# Tuning a minibinder against a bacterial PH domain-containing protein

A binding site that mixes oily side chains with charged and polar groups poses a chemical problem. Covering the oily parts keeps them away from water, but any polar group buried along with them needs a new hydrogen-bonding partner. The site studied here, on a PH domain-containing protein from Gammaproteobacteria, presents such a mixture: a leucine-rich helix beside a stretch of strand and loop bearing glutamates and prolines.

Target sequence: MIDQTDKHLKEWVATIEDNITVSLEAPTDLKDKEQRVIWLYLIDLAEMTPHQESKKSNWRIFLRYLVTVSATPPEEAHRLLGKLLLATLESSEFEVEPEPIPVSLWTAFGIIPRPAFMLRVPLNTKKLDRKSKPVLNLVAHTPQR

Starting 93-residue minibinder: SLLEEIADRLARKYGFNPEHNARNYRFIRRLFRREFRRFGGDIIEAVLAILRVFQRFIRRHRDRFDAYYRNGGDDNVLTERMERELERALEAA

Modelled complex:
């Protein structure tokens, strides 16, 4: 299930930029200056706000991936990250989490803070009797949010 | 350019587009361009700040935006007062 999500994201990134390394590992500073790497690091699972009135919750569960890019020169990393952000904003499936990435996360990786965003990816459950989905605030909603 | 595509996509995300609410769309696009310059070309941080501010702003004006979306987004939902409120919120962010 998570491994299927990982594969899905790698395929999605391939539609955005060709000939680039996509890594699921924690981001690092690259030793090879010729390399370009898109990092998609799974942080945890998150829950959407439940509907309080329902006997059955309409919760959606999302995987949270940190998205960042290593490339030389820095302008190339920024360009790629911007393309990824634009593709996420255009997607009906994925969402950008707007909260700042905590500095403690970068400390845990052993690197200094760098441009990045958090990607929310829905976790496909086998049954959602109510898949009304939305997305919820999606888009946070297309014009809904 | 990438910046203009992002600005257009963000504006449309909130229901602003040149076909249905051109005045508000133009205001929003000017506001986003200013925000991008304020962050010195750090597009990611500018977009995240915009998303946070708009999330709170739409919630604060929830009834008006719900009615606007229900009616298909066919009018300029922002008043001049709301435009100034939004400008101040972005400057503070």
């Amino acid at each position: 299930m998570i491994d299927q999500t990982d594969k899905h994201l790698k395929e999605w990134v391939a539609t955005i930029e060709d000939n680039i390394t996509v890594s699921l590992e924690a981001p690092t500073d690259l030793k090879d200056k010729e390399q370009r790497v898109i990092w998609l690091y799974l942080i945890d699972l998150a829950e959407m706000t439940p509907h309080q009135e329902s006997k059955k919750s309409n919760w959606r569960i999302f995987l949270r991936y940190l998205v960042t890019v290593s490339a030389t020169p820095p302008e190339e990393a920024h360009r790629l990250l911007g393309k990824l952000l634009l593709a996420t904003l255009e997607s009906s499936e994925f969402e950008v989490e707007p909260e700042p990435i905590p500095v403690s996360l970068w400390t845990a990786f052993g690197i200094i803070p760098r441009p990045a965003f958090m990607l929310r990816v829905p976790l496909n459950t086998k049954k959602l009797d109510r898949k009304s989905k939305p997305v919820l605030n999606l888009v946070a909603h297309t014009p809904q949010r | 350019s990438l910046l203009e595509e992002i600005a257009d996509r963000l504006a449309r995300k909130y229901g602003f587009n040149p076909e249905h609410n051109a005045r508000n769309y133009r205001f929003i696009r000017r506001l986003f361009r200013r925000e991008f310059r304020r962050f010195g070309g750090d597009i990611i941080e500018a977009v995240l700040a915009i998303l946070r501010v708009f999330q709170r702003f739409i919630r604060r004006h929830r009834d008006r935006f719900d009615a606007y979306y229900r009616n298909g987004g066919d009018d300029n939902v922002l008043t001049e007062r709301m435009e100034r409120e939004l400008e101040r919120a972005l400057e503070a962010a």

In the starting design, the binder's first helix lay against target Gly82, Leu86, Leu89 and Glu90. Its third helix reached target Leu81, Leu85, Phe117, Val96, Pro98 and Pro100.

All structures here were predicted, and all changes in binding came from a computational model's assessment of them, not from measurement. Each trial mutated the best design so far, called the current lead, and was compared with it.

## Trial 1: K13L and I44W

Binder Lys13, in the first helix, only grazed target Val139, while binder Ile44, in the third, nestled against target Leu81, Leu85 and Phe117. They became leucine and tryptophan.

The result was expected to be a much weaker binder, and both mutations were dropped. No reliable bound arrangement emerged. Tryptophan may have been too bulky for the space isoleucine filled, but the effects of the two mutations could not be separated.

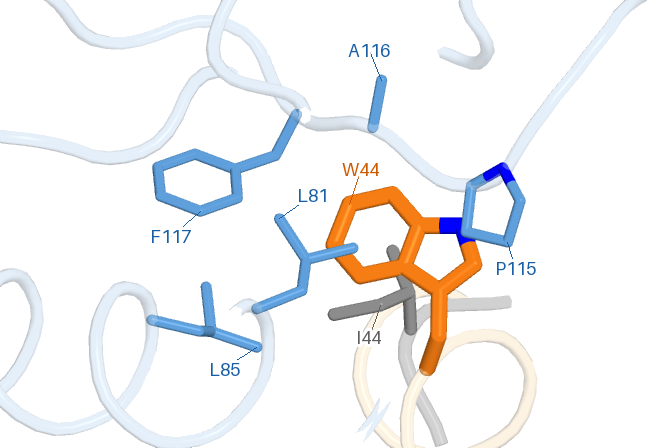
I44W beside target Leu81, Leu85 and Phe117, with the old side chain in gray, the new one in orange and target residues in blue. Throughout, dashed lines are the polar contacts of just the one model drawn; the text follows the consensus of the predictions, so the two can differ.

## Trial 2: L10Y

Binder Leu10, in the first helix, rested on target Leu89. It was replaced by tyrosine.

Predicted binding fell sharply, so leucine stayed. The model could not place this variant with confidence. A rigid ring tipped with a hydroxyl may fit poorly where a compact hydrocarbon side chain sat.

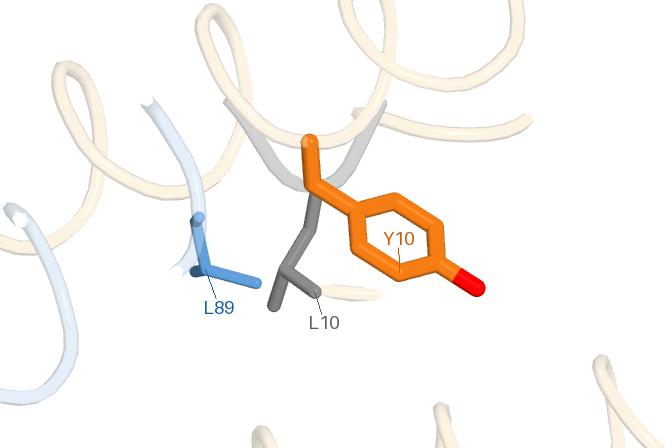
L10Y next to target Leu89.

## Trial 3: F16L

Binder Phe16 sat in a loop and had no lasting contact with the target. It became leucine.

This variant was expected to bind about as well as the current lead and was not kept. The binder shifted on the target, but Leu16 also stayed clear of the interface, which probably explains the indifference.

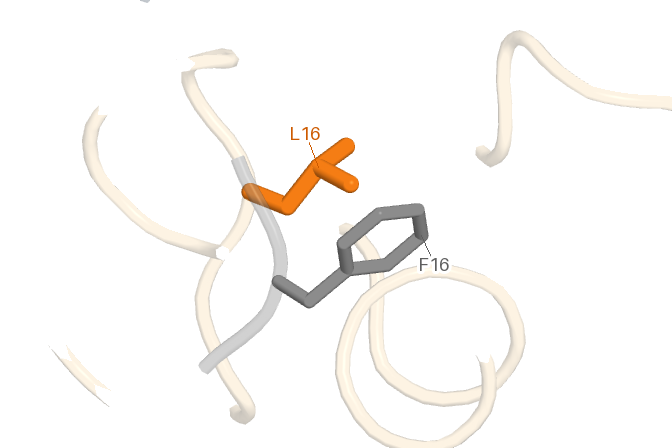
F16L, with no target residue near enough to be drawn.

## Trial 4: K13F

Binder Lys13, with its faint contact to target Val139, was changed to phenylalanine.

The model pointed to a weaker binder, and the mutation was discarded. The bound position was too uncertain to read contacts from. One possibility is that this edge of the interface suits a flexible, charged side chain better than an oily one.

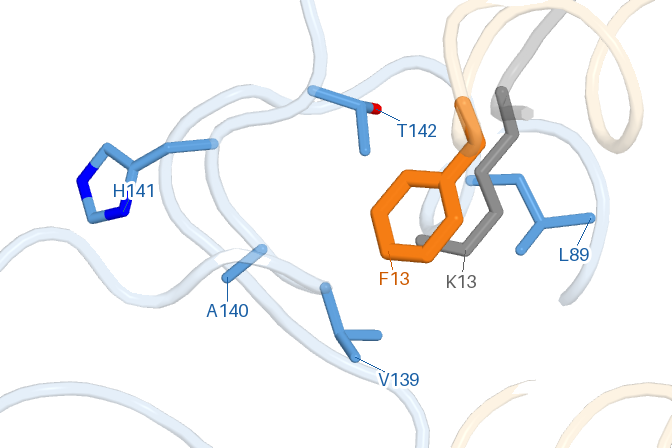
K13F near target Leu89, Val139 and His141.

## Trial 5: K13R and L48Q

Binder Lys13, again starting from its light touch on target Val139, became arginine. Binder Leu48, which lay against target Pro98 from the third helix, became glutamine.

This design was expected to be a much stronger binder and became the current lead. Gln48 kept the Pro98 contact and hydrogen-bonded to the backbone of target Glu97 and Glu99, whereas Arg13 found no steady partner. As the binder moved, its Ile43 met target Leu85 and its Arg52 left target Pro100.

Glutamine's amide can both donate and accept hydrogen bonds, which suits exposed backbone. That made L48Q a plausible contributor, although the gain belonged to the pair.

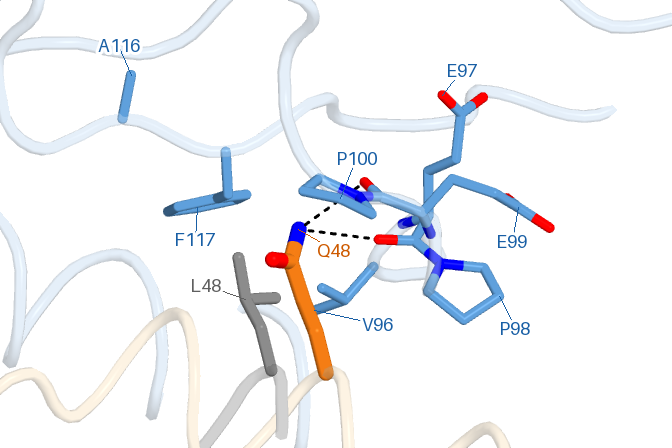
L48Q beside target Glu97, Pro98 and Glu99.

## Trial 6: E5R and Q48L

Binder Glu5, in the first helix, leaned on target Leu86 and was changed to arginine. Binder Gln48, which touched target Pro98 and bonded to the backbone on either side, reverted to leucine.

A weaker binder was predicted, and neither mutation was retained. Arg5 kept the Leu86 contact and formed a salt bridge with target Glu90, but Leu48 merely brushed target Val96, Glu97, Pro98 and Ala116. Binder Arg52 regained target Pro100, while binder Ile43 and Leu51 lost target Leu85 and Val96, respectively. The looser fit of the third helix may have outweighed the new charge pair.

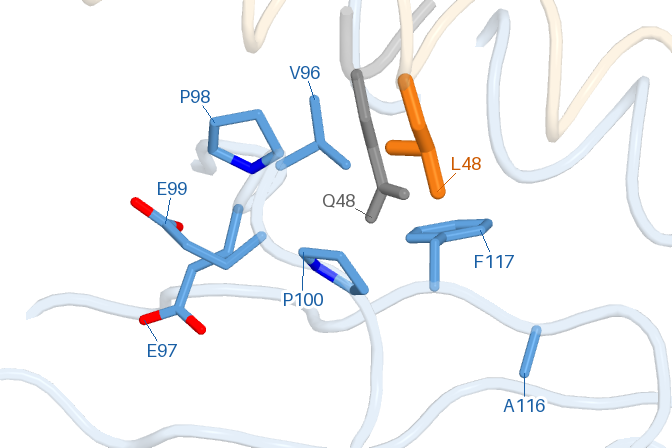
Q48L near target Val96, Glu97, Pro98 and Ala116.

## Trial 7: E5I

Binder Glu5, lying against target Leu86, was replaced by isoleucine.

The variant was expected to be a far weaker binder and was set aside. Ile5 still touched Leu86, while binder Arg9 left target Leu89 and gained a salt bridge with target Glu90. These contacts did not clearly explain so large a loss. Isoleucine branches close to the backbone, so it may have suited the helix less well than a flexible, charged residue.

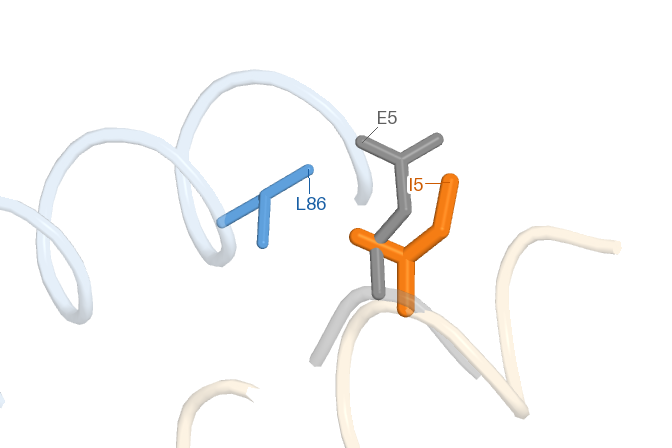
E5I next to target Leu86.

## Trial 8: R9A

Binder Arg9, in the first helix, stretched across target Leu89 and Glu90. It was trimmed to alanine.

Predicted binding rose greatly, making this the current lead, with K13R and L48Q carried along. Ala9 still touched Leu89. The binder settled into a new position in which its Arg13 hydrogen-bonded to the backbone of target Leu89 and Phe94.

Alanine favors helices and takes up little room, so it probably let the first helix sit better against the target. Shrinking one side chain can put another within reach of a partner.

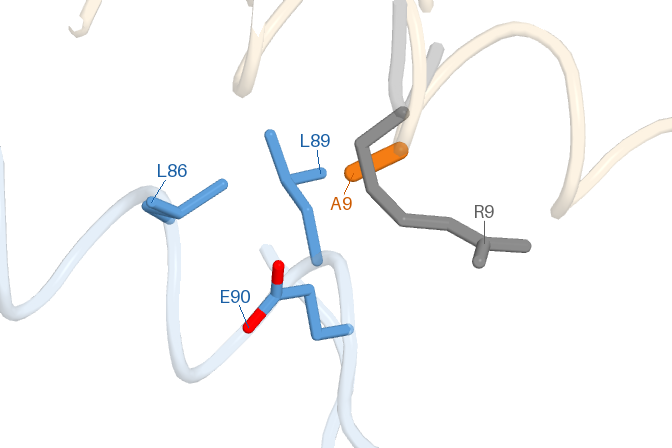
R9A beside target Leu86, Leu89 and Glu90.

## Trial 9: L51Q and F65L

In the binder's third helix, Leu51 covered target Val96 and Pro98, and Phe65 had no steady contact. They became glutamine and leucine.

Expected binding was essentially unchanged, so the current lead stood. Gln51 kept both contacts and added a hydrogen bond to the Val96 backbone, while Leu65 skimmed target Leu138. However, binder Leu10 lost target Leu89 and binder Val47 lost target Leu85. The gains and losses may have cancelled.

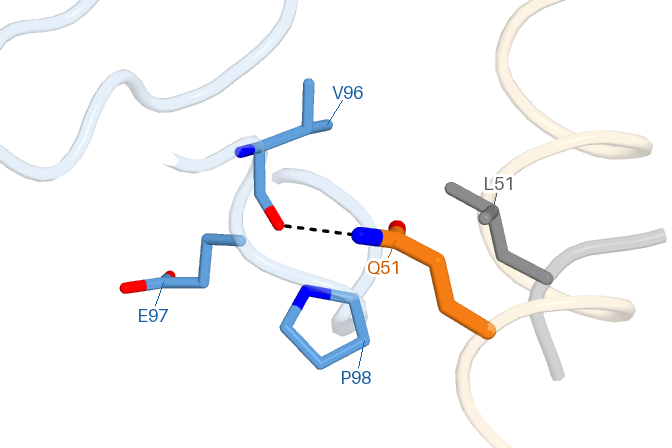
L51Q beside target Val96, Glu97 and Pro98.

## Trial 10: R13K and Y69F

Binder Arg13, bonded to the backbone of target Leu89 and Phe94, returned to lysine. Binder Tyr69, which rested on target Pro143 from the third helix, became phenylalanine.

The model expected neither a stronger nor a weaker binder, and the pair was not adopted. Lys13 hydrogen-bonded to the backbone of target Ser91 and formed a salt bridge with target Glu95. Phe69 had no lasting contact, and binder Ile44 picked up target Pro115. Either long, positive side chain seemed able to find partners from position 13.

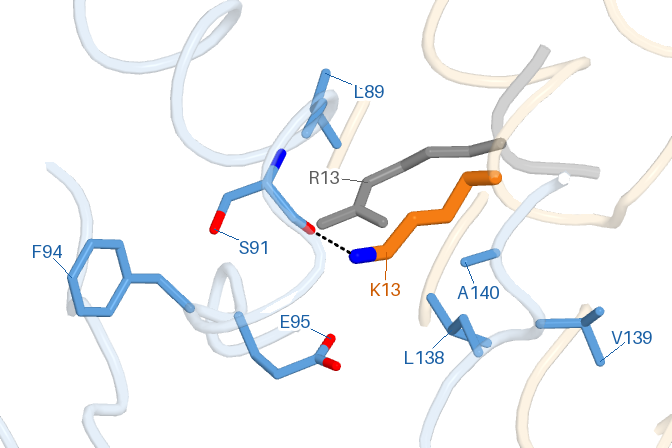
R13K among target Leu89, Ser91, Phe94 and Glu95.

## Trial 11: I6K

Binder Ile6, in the first helix, sat against target Leu86. It was changed to lysine.

A much weaker binder was expected, and isoleucine remained. The prediction gave no dependable placement. Pressing a charge against the target's leucines would probably strip it of water without offering a partner in return.

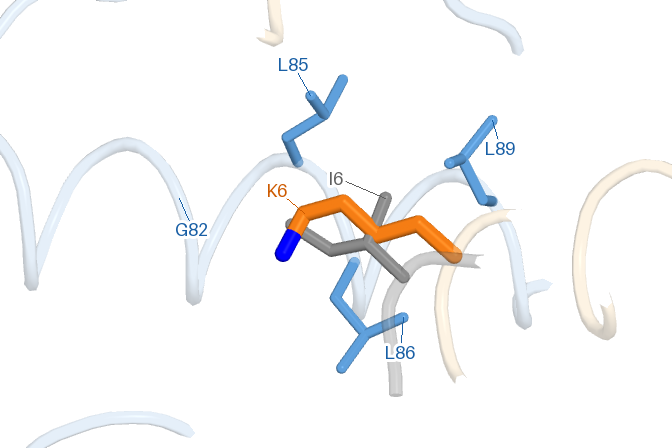
I6K facing target Gly82, Leu85, Leu86 and Leu89.

## Trial 12: L51Q

Binder Leu51, in contact with target Val96 and Pro98, became glutamine, this time alone.

Predicted binding held level, and the mutation was not kept. As in trial 9, Gln51 retained both contacts and bonded to the Val96 backbone, while binder Leu10 and Val47 lost their partners. That exchange therefore did not require F65L. A new hydrogen bond need not help if hydrophobic contact is given up elsewhere.

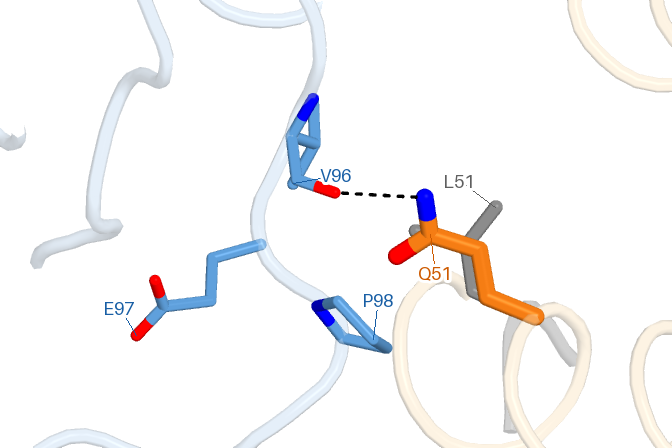
L51Q on its own, near target Val96, Glu97 and Pro98.

## Trial 13: R12K

Binder Arg12, in the first helix, made only glancing contact with target Arg145. It became lysine.

The variant was expected to be a comparable binder and was passed over. Lys12 had no steady partner, binder Ile44 gained target Pro115, and binder Leu10 lost target Leu89. Keeping the same charge at a peripheral position probably changed little.

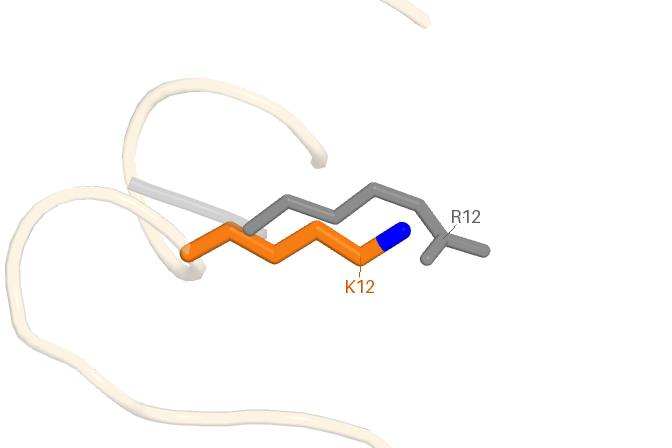
R12K, with no target residue close enough to appear.

## Trial 14: L10T

Binder Leu10, which touched target Leu89, was shortened to threonine.

This was predicted to be a weaker binder, so leucine was retained. Thr10 scarcely reached Leu89, binder Ile6 gained target Gly82, and binder Leu51 lost target Pro98. The Leu89 contact had also vanished in trials with no predicted penalty, so its loss was unlikely to be the whole reason. Taken with L10Y, the result suggested that leucine's size and shape might also support the binder's own helix.

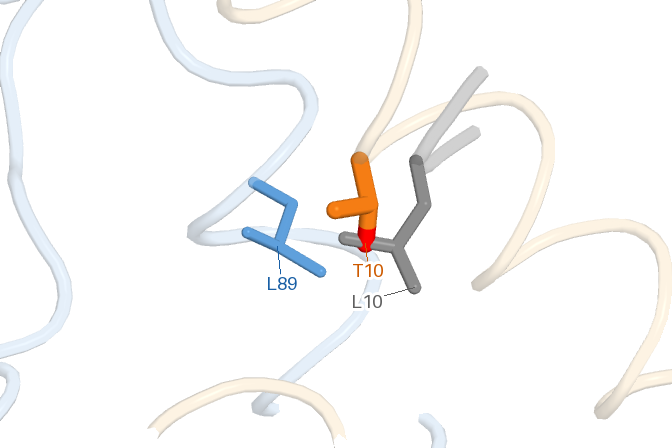
L10T next to target Leu89.

## Trial 15: Y69F

Binder Tyr69, resting on target Pro143, lost its hydroxyl to become phenylalanine.

No appreciable change in binding was predicted, and tyrosine stayed. Phe69 lay against target His141 instead, and binder Leu51 lost target Pro98. The hydroxyl appeared dispensable, consistent with trial 10.

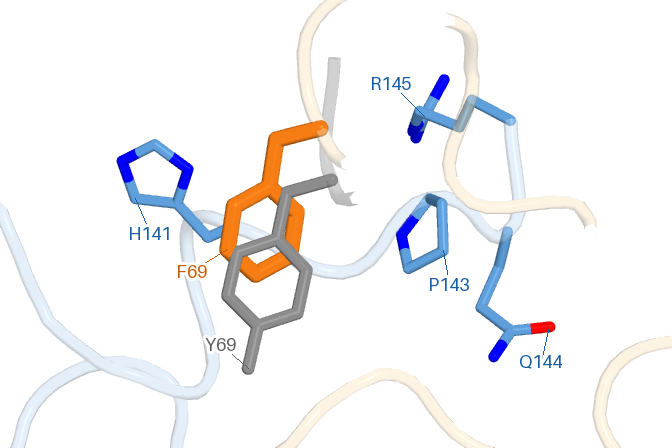
Y69F near target His141 and Pro143.

## Trial 16: Y14W and Q48M

Binder Tyr14, in the first helix, had no steady contact and became tryptophan. Binder Gln48, touching target Pro98 and bonded to the Glu97 and Glu99 backbone, became methionine.

The pair was expected to bind much like the current lead and was not carried forward. Trp14 stayed off the target, while Met48 spread over target Val96, Pro98 and Phe117. Binder Gln55 gained target Pro98, but binder Leu10 lost target Leu89 and binder Ile44 lost target Phe117.

Glutamine's hydrogen bonds thus seemed replaceable by broader hydrophobic contact. Both glutamine and methionine reach farther than leucine, which may matter here.

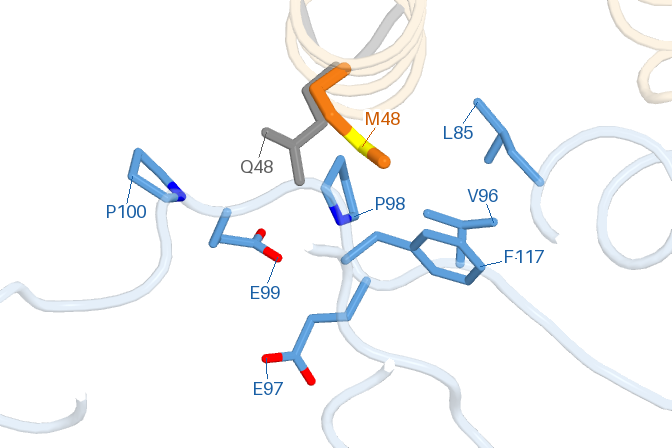
Q48M beside target Val96, Pro98 and Phe117.

## Trial 17: E5L and G15S

Binder Glu5, against target Leu86, became leucine. Binder Gly15, a loop residue without steady contact, became serine.

The expectation was a weaker binder, and both were dropped. The binder shifted, but Leu5 still touched Leu86 and Ser15 stayed clear, so the contacts offered no explanation. An oily residue at position 5 may have been unfavorable, as with E5I, or the loop may have needed glycine's flexibility.

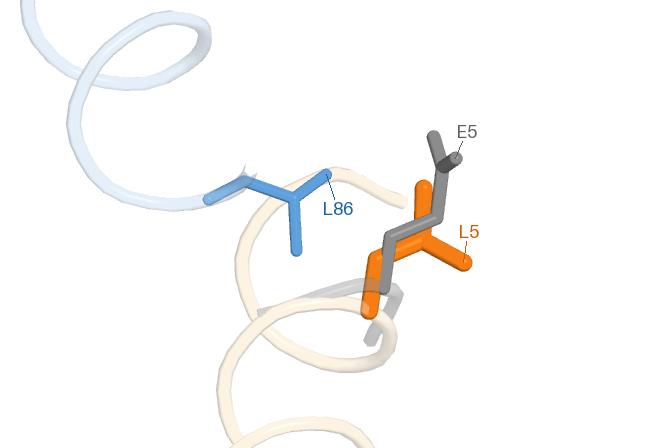
E5L next to target Leu86.

## Trial 18: E5R

Binder Glu5, still leaning on target Leu86, was changed to arginine alone.

The variant was expected to be an equivalent binder, leaving the current lead in place. Arg5 kept the Leu86 contact and formed a salt bridge with target Glu90, perhaps too exposed to water to add much. This pointed to Q48L as the likelier cause of the loss in trial 6, though that trial preceded R9A.

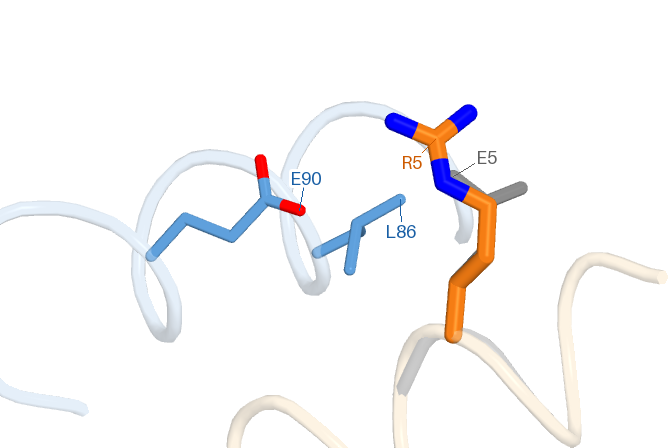
E5R beside target Leu86 and Glu90.

## The resulting design

The best design overall came from trial 8 and carried R9A, K13R and L48Q. It was expected to be a much stronger binder than the starting design, and its interface was predicted with confidence.

Final sequence: SLLEEIADALARRYGFNPEHNARNYRFIRRLFRREFRRFGGDIIEAVQAILRVFQRFIRRHRDRFDAYYRNGGDDNVLTERMERELERALEAA

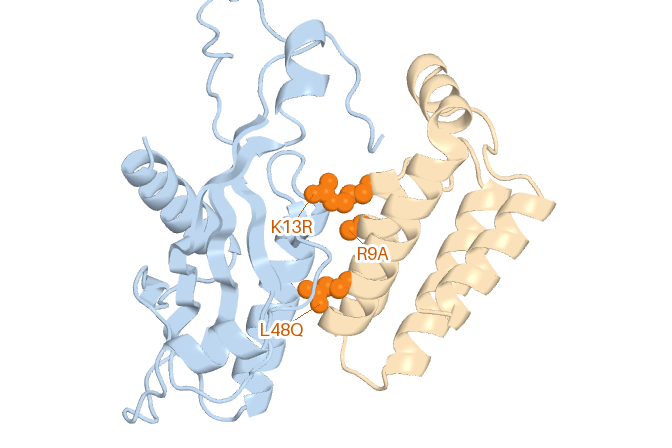
The whole final complex, with the target in pale blue, the binder in pale orange and side chains that differ from the start as orange spheres.

## What this target wants from a binder

The predictions favored a hydrophobic center with polar contacts at its edges. Binder Leu2, Ile6, Ala9 and Leu10 covered the target helix around Leu86 and Leu89, while binder Ile43, Ile44 and Val47 covered target Leu81, Leu85, Ala116 and Phe117. Within this group, the model preferred isoleucine at position 6, small alanine at 9 and leucine at 10.

At the edges, it favored arginine or lysine at binder position 13, within reach of the target backbone from Leu89 to Phe94. Position 48 suited a long, unbranched side chain near target Pro98, either glutamine or, in a paired trial, methionine. Binder Leu51 and Arg52 completed that side, with glutamine tolerated at 51. Position 5 accepted a flexible side chain of either charge.

The predictions argued against a charge at binder position 6, tyrosine or threonine at 10, phenylalanine at 13 and isoleucine at 5. Tryptophan at 44, leucine at 48 and leucine at 5 were also suspect, though each was introduced only alongside another mutation. An added salt bridge or hydrogen bond did not guarantee stronger predicted binding, and the favored designs were those in which both helices appeared to sit well together on the target.